Mutational analysis of a nanobody designed against a beetle fatty acid-binding protein

The target is a liver-type fatty acid-binding protein from Cerambycidae, with the sequence: MVQIGGRFQLIRNERFWEHLAALGIPEERAKVVDATKPILEVRIEGKDVTISTILDDSTVSSNFILNEEVDEKIVLNILLKSTITFNENQLKITSRGPNGETGTRIYDFTDTGIIMTLVAEDPNVPTAKRYYQRI

The starting binder is a nanobody (VHH), with the sequence: QVQLQESGGGLVQAGGSLRLSCAASGSDVIFDVMGWYRQAPGKLRELVAAITSGGVTNYADSVKGRFTISRDNAKNTVYLQMNSLKAEDTAVYYCNAILGAYPVKLQYWGQGTQVTVSS

A model of the two together, with the target as the first chain:
């Protein structure tokens, strides 16, 4: 079984800024975010899952409980209703916004890292991938 | 909770002007895009104008040169200056705000304000 959890360095993205732009983020800002190379930290302790994004001096963390819906705080005092599930080598987060908007984050753990897939409910939003290497 | 409140609609003679305002409350977030849509009876809702947090604008062809969108990020408010109004501009105008709150797209709508242009 592939080790789940650890620290992972972002190596590259596929369609990430296009995904962000289709979600409404202005293209210039989407490209700036796309150019960053954060570290992803995943910690699993029992049913508790913490996913952290580390960039420069800042860390943003979300805390989940496996198979339970939690309030996931985003930076702008808006809460998502998010559920994380684990199956084989995959963590999957399904999230619902206050107006029924939905989105999915999929983390596939491999021998060398994580392939993260981003899927929006609107089929006109391109699916994105982010490739992380274990460190 | 985020709420959008439009104001400034009403009855105006053709060739006249109106200024619409829309203020967002319930959060201090700066929305990625704010804008105006309109819907006339029997027609689909259509984009009129949009403006990004950085000031980039987009207009429907039918209003270019006559309408100007602007925003005040500090007041969380978007404005639509409508000049040289025509009968075909008669519609309910809806304020719209979009926030890319990855992993979701958050979208908010006002309740609408009636604009009626008499000939």

The site combines a helical region of the target, bearing F16, L20 and L23, with strands bearing I78, L80, E101 to R105 and L118, and with nearby loops. In the starting design, binder CDR3 makes most of the contacts, through Y102 to Q107. CDR1 meets target I25, P26 and L76, and CDR2 also reaches P26. Residues are numbered sequentially along each chain, not by an antibody scheme.

All structures and effects described here are computed predictions, and none has been tested experimentally. Each variant is built from, and compared with, the best design so far, called the reference.

K105G removes a CDR3 side chain that rests against target L23. The variant is predicted to be a poorer binder than the reference, and the mutation is dropped. No reliable binding pose emerges, so the cause can only be inferred: glycine offers L23 no side chain and may also make the loop too flexible.

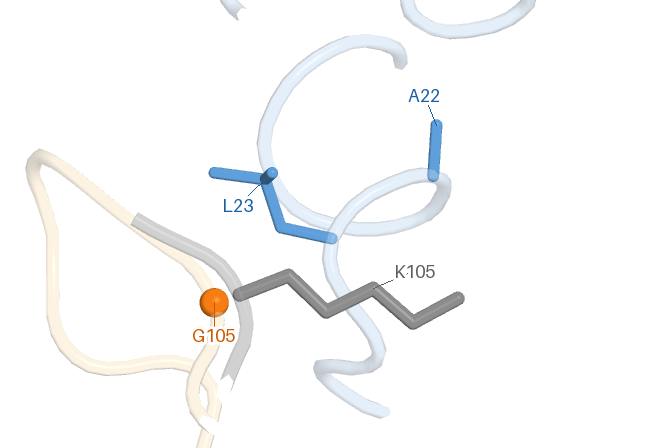
Binder mutation K105G is shown beside target A22 and L23, with the old side chain in gray, the new residue in orange and target residues in blue. Only one of the repeated predictions is pictured each time, with dashes for its possible hydrogen bonds; some don't hold up in repeat predictions, and the text doesn't count them.

I98A shortens a CDR3 residue that only grazes target L23 and G24. Compared with the reference, it produces looser predicted binding and is not kept. The variant cannot be placed on the target with confidence. Such marginal contacts hardly explain the loss, so the isoleucine may instead help to support the shape of CDR3.

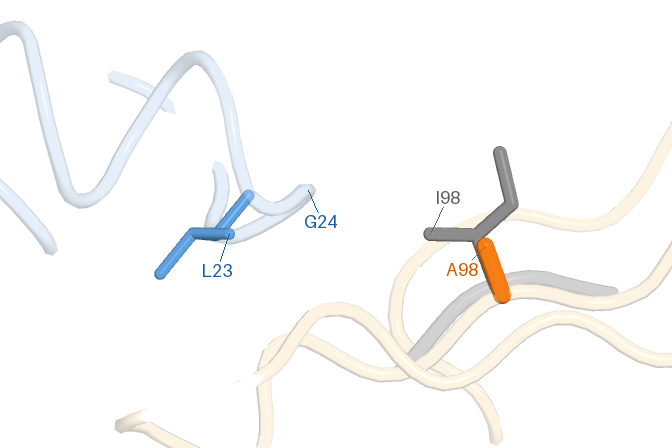
Binder mutation I98A is shown beside target L23 and G24.

G100N/Y108W changes two CDR3 residues: G100, in faint contact with target L23 and I25, and Y108, which brushes target I78, P98 and N99. This variant is predicted to show much weaker binding than the reference, and it is discarded. Its pose is uncertain, and the loss cannot be assigned to either mutation alone.

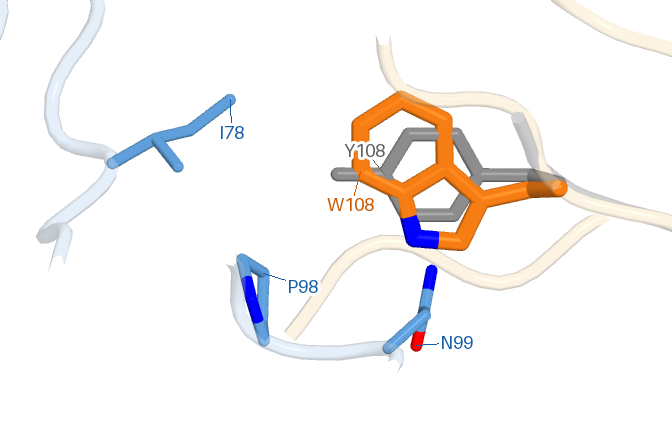
Y108W is shown near target I78, P98 and N99, with the variant superposed on the pose of the reference.

G100Y alters only the binder glycine that lies at the margin of target L23 and I25. The mutation appears detrimental to predicted binding, and the starting design remains the reference. The modelled complex is too uncertain to interpret. There may be little room for a side chain here, or the loop may need a backbone conformation that glycine adopts most easily.

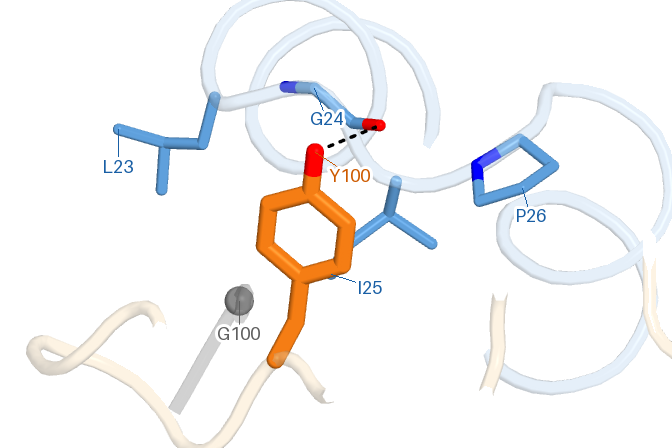
Binder mutation G100Y is shown beside target L23, G24, I25 and P26.

L106A trims a CDR3 leucine that lies against target I78 and E101. In the prediction, the variant seems to bind far less strongly than the reference, so leucine stays. No dependable pose is found. Alanine is probably too short to cover the nonpolar surface offered by I78 and the aliphatic part of E101.

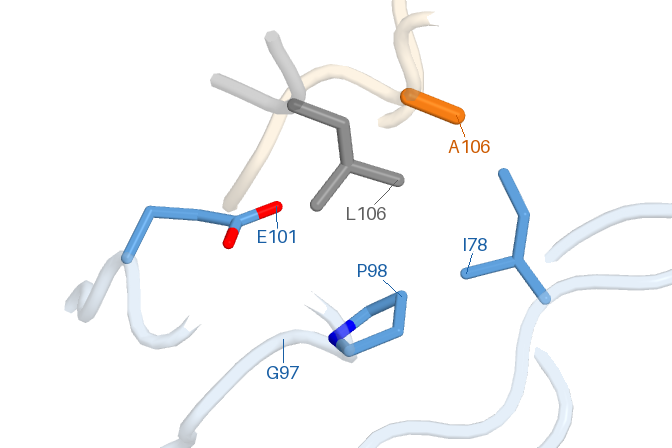
Binder mutation L106A is shown with target I78, G97, P98 and E101.

K105R exchanges the binder lysine lying on target L23 for another positively charged residue. With this mutation, the predicted verdict is improvement, and the variant becomes the reference. Binder R105 keeps the L23 contact, hydrogen-bonds to the backbone of target A22 and forms a salt bridge with target D122. Its longer reach and multiple hydrogen-bond donors probably let it engage both partners at once. Elsewhere, binder V33 gains target G24, binder P103 trades target L80 for G103 and T104, and binder L106 loses target I78.

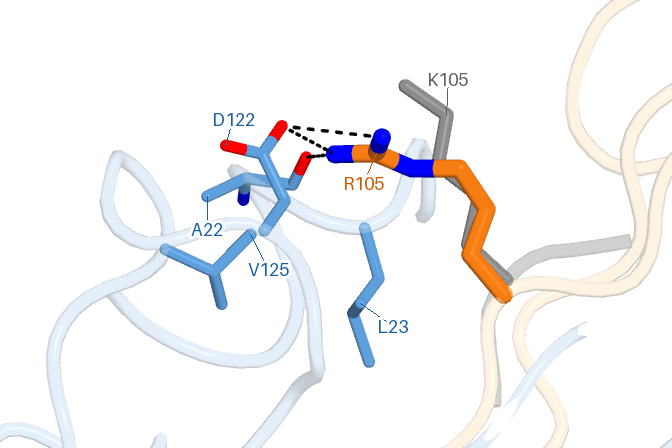
Binder mutation K105R is shown with target A22, L23, D122 and V125.

T52S removes a methyl group from a CDR2 residue that, in the new reference, only skims target P26. The variant is predicted to be on par with the reference, and threonine is retained. Serine makes the same slight contact, which suggests that the methyl group contributes little.

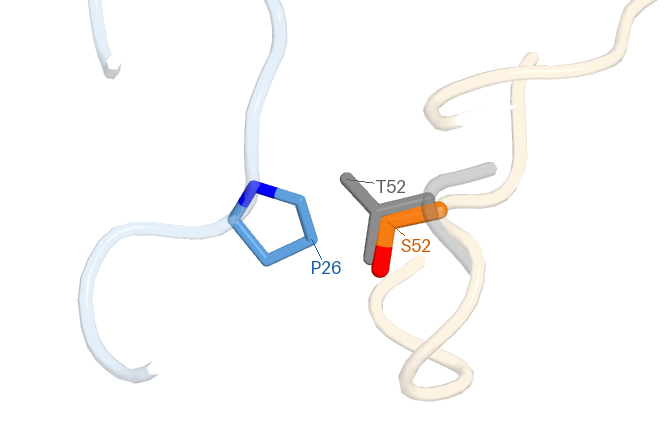
Binder mutation T52S is shown beside target P26.

Y108V puts a small branched side chain in place of the binder tyrosine, which now rests on target P98. Relative to the reference, it produces much looser computed binding and is rejected. Without a trustworthy pose, the new contacts are unknown. Aromatic rings often stack well on proline, and valine may lack the reach and flat face needed here.

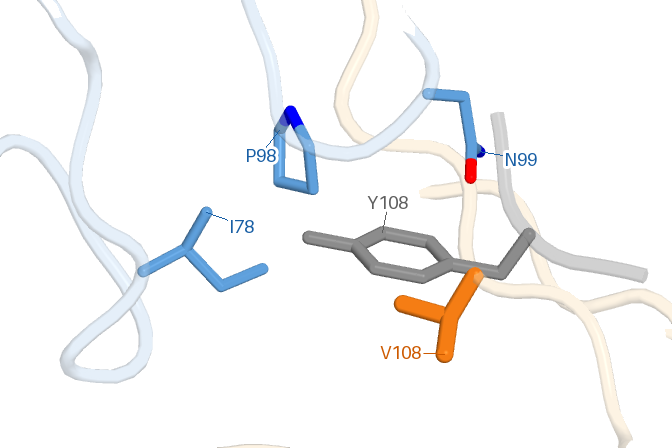
Binder mutation Y108V is shown near target I78, P98 and N99.

V104I adds one carbon to a CDR3 residue seated among target L80, E101, T102 and G103. The variant is expected to show stronger binding than the reference, and V104I is carried forward with K105R. Isoleucine preserves these contacts and also reaches target S95, so it probably fills the space against the strands more completely.

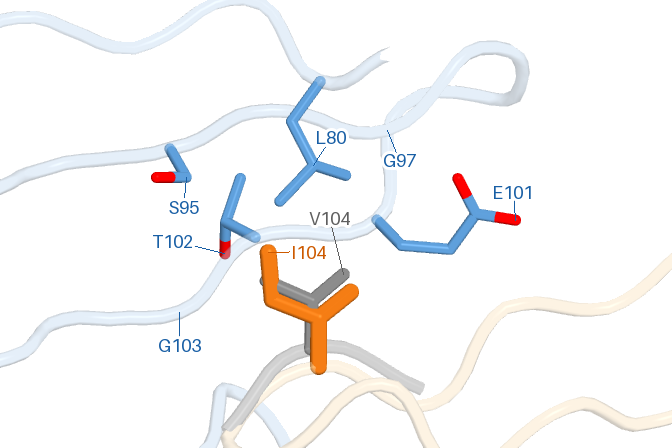
Binder mutation V104I is shown with target L80, S95, G97, E101, T102 and G103.

A101V enlarges a CDR3 alanine that scarcely reaches target I74. The mutation appears beneficial to modelled binding and joins the reference. Valine now sits against I74, and the neighboring binder Y102 gains a hydrogen bond to target R130, although binder Y108 eases away from target P98. The gain may come from the added hydrophobic contact, the new hydrogen bond or both.

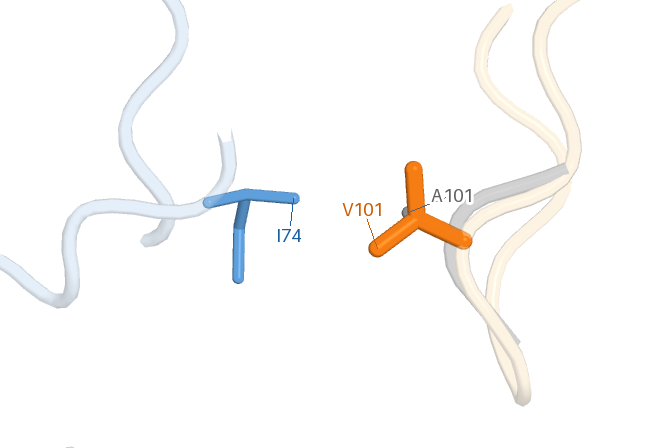
Binder mutation A101V is shown beside target I74.

Y108E introduces a negative charge where the binder tyrosine lightly touches target I78, P98 and N99. It seems from the prediction that this variant binds far less strongly than the reference, and it is set aside. Glutamate hydrogen-bonds to target N99, but binder V2 loses target I78, binder G26 loses its backbone hydrogen bond to target N77, and binder L106 loses target E101. A carboxylate probably suits the nonpolar I78 and P98 poorly, and the ring may have helped to hold the surrounding interface in place.

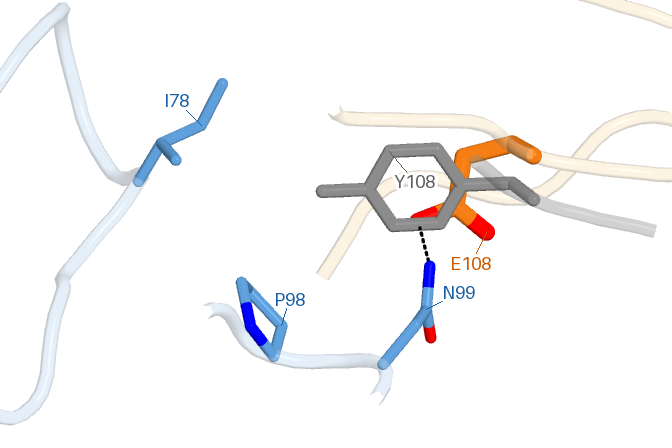
Binder mutation Y108E is shown near target I78, P98 and N99.

Y102L replaces the CDR3 tyrosine that nestles against target F16, L20 and L118 and hydrogen-bonds to target R130. The computed verdict for binding is impairment, so the reference is unchanged. Leucine still contacts F16 and L20 but loses both L118 and the hydrogen bond. Hydrophobicity alone is apparently not enough, although the contributions of the ring and its hydroxyl cannot be separated.

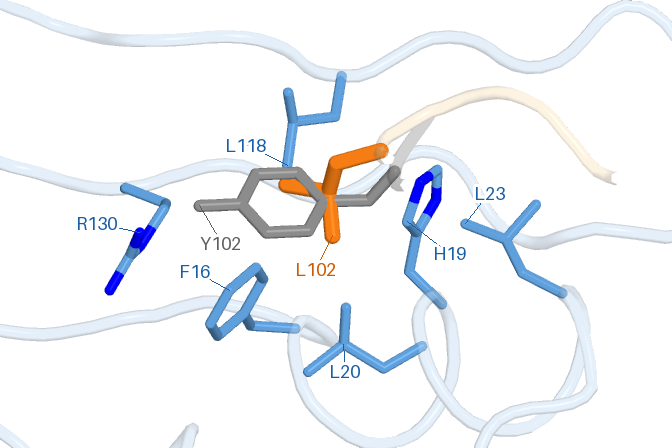
Binder mutation Y102L is shown with target F16, H19, L20, L23, L118 and R130.

Y108F removes only the hydroxyl from the binder tyrosine at the edge of target I78, P98 and N99. Predicted binding is on par with the reference, and the mutation is not adopted. Phenylalanine stays in light contact with I78 and N99. Set against the valine and glutamate variants, this suggests that the aromatic ring matters and the hydroxyl is dispensable.

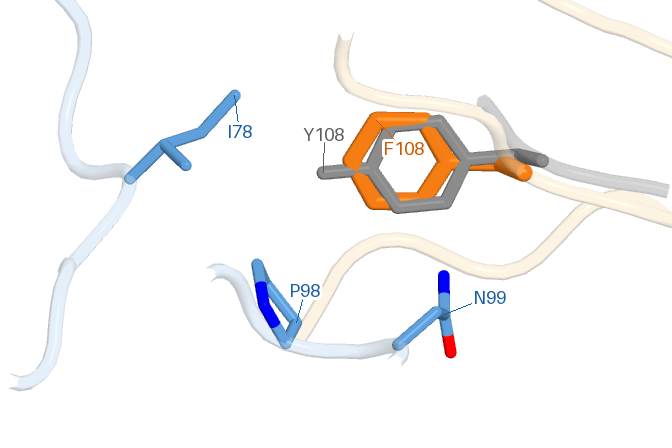
Binder mutation Y108F is shown near target I78, P98 and N99.

P103D substitutes aspartate for the CDR3 proline that lies across target G103, T104, R105, L118 and V119. Compared with the reference, it produces much looser predicted binding, and proline is kept. The nanobody adopts a different pose, in which the aspartate hydrogen-bonds to target T53 and does not pair with target R105. The original fit probably depends on the rigid backbone and nonpolar ring of proline.

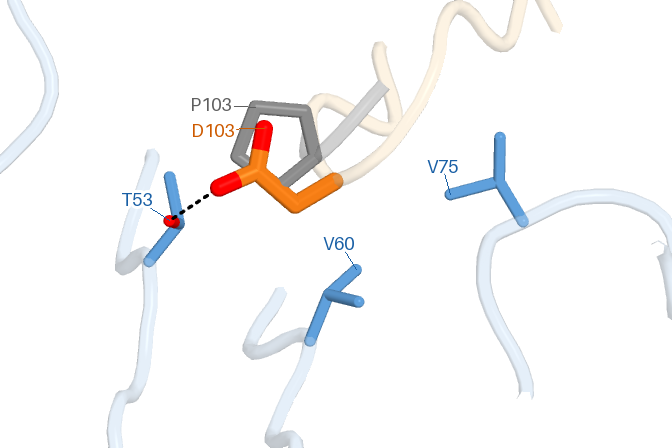
P103D is shown with target T53, V60 and V75, with the reference binder superposed on the pose of the variant.

I104L/Y108W changes binder I104, which contacts target L80, S95, E101, T102 and G103, together with binder Y108, which grazes target I78, P98 and N99. The variant is expected to show stronger binding than the reference, and both mutations are kept. L104 retains the contacts of isoleucine and adds target R96, W108 settles against target I78 and P98, and binder L106 gains target L80 and P98. Fuller hydrophobic packing is a plausible cause, but neither mutation can be credited alone. The presence of tryptophan here hints that G100N drove the loss in G100N/Y108W, although the two backgrounds differ.

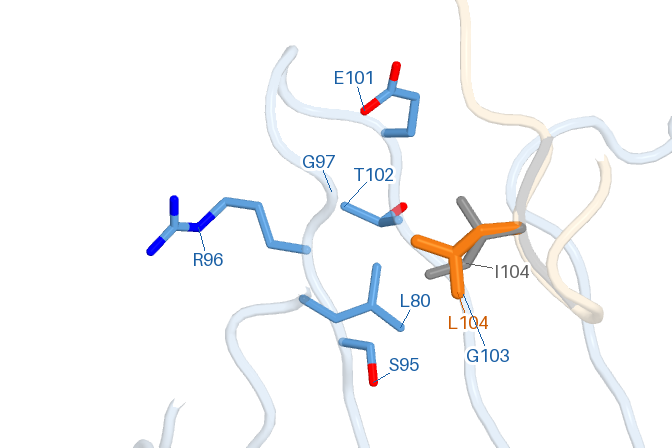
Binder mutation I104L is shown with target L80, S95, R96, G97, E101, T102 and G103.

The best design overall is A101V/V104L/K105R/Y108W relative to the start, with the sequence: QVQLQESGGGLVQAGGSLRLSCAASGSDVIFDVMGWYRQAPGKLRELVAAITSGGVTNYADSVKGRFTISRDNAKNTVYLQMNSLKAEDTAVYYCNAILGVYPLRLQWWGQGTQVTVSS

It is predicted to bind far better than the starting design, and its interface is modelled with confidence. All four mutations lie in CDR3.

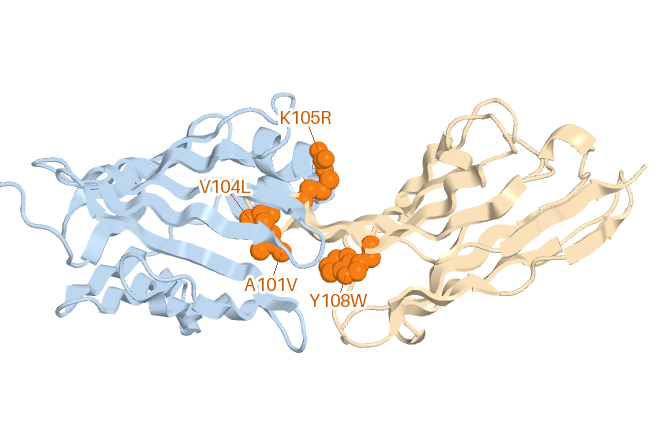
The final complex is shown with the target in pale blue, the binder in pale orange and the side chains that differ from the start as orange spheres.

Against this target, the predictions favor a binder whose CDR3 carries the interface through close nonpolar packing and a few well-placed polar groups. Binder position 101 prefers valine to alanine against target I74, and position 102 prefers a tyrosine that spans target F16, L20 and L118 while bonding to R130. Along the target strands, the favored binder residues are proline at 103, an aliphatic side chain larger than valine at 104, and leucine at 106. Arginine at binder position 105 links target A22, L23 and D122, and position 108 calls for an aromatic ring beside target I78 and P98. Backbone hydrogen bonds from binder Q107 and contacts from V2, CDR1 and CDR2 complete the modelled interface, but of these only T52 is varied, and it tolerates serine.

The predictions disfavor trimming binder I98 or L106 to alanine, removing the side chain at 105, adding bulk at G100, losing the ring at 102 or 108, and placing an acidic residue at 103 or 108.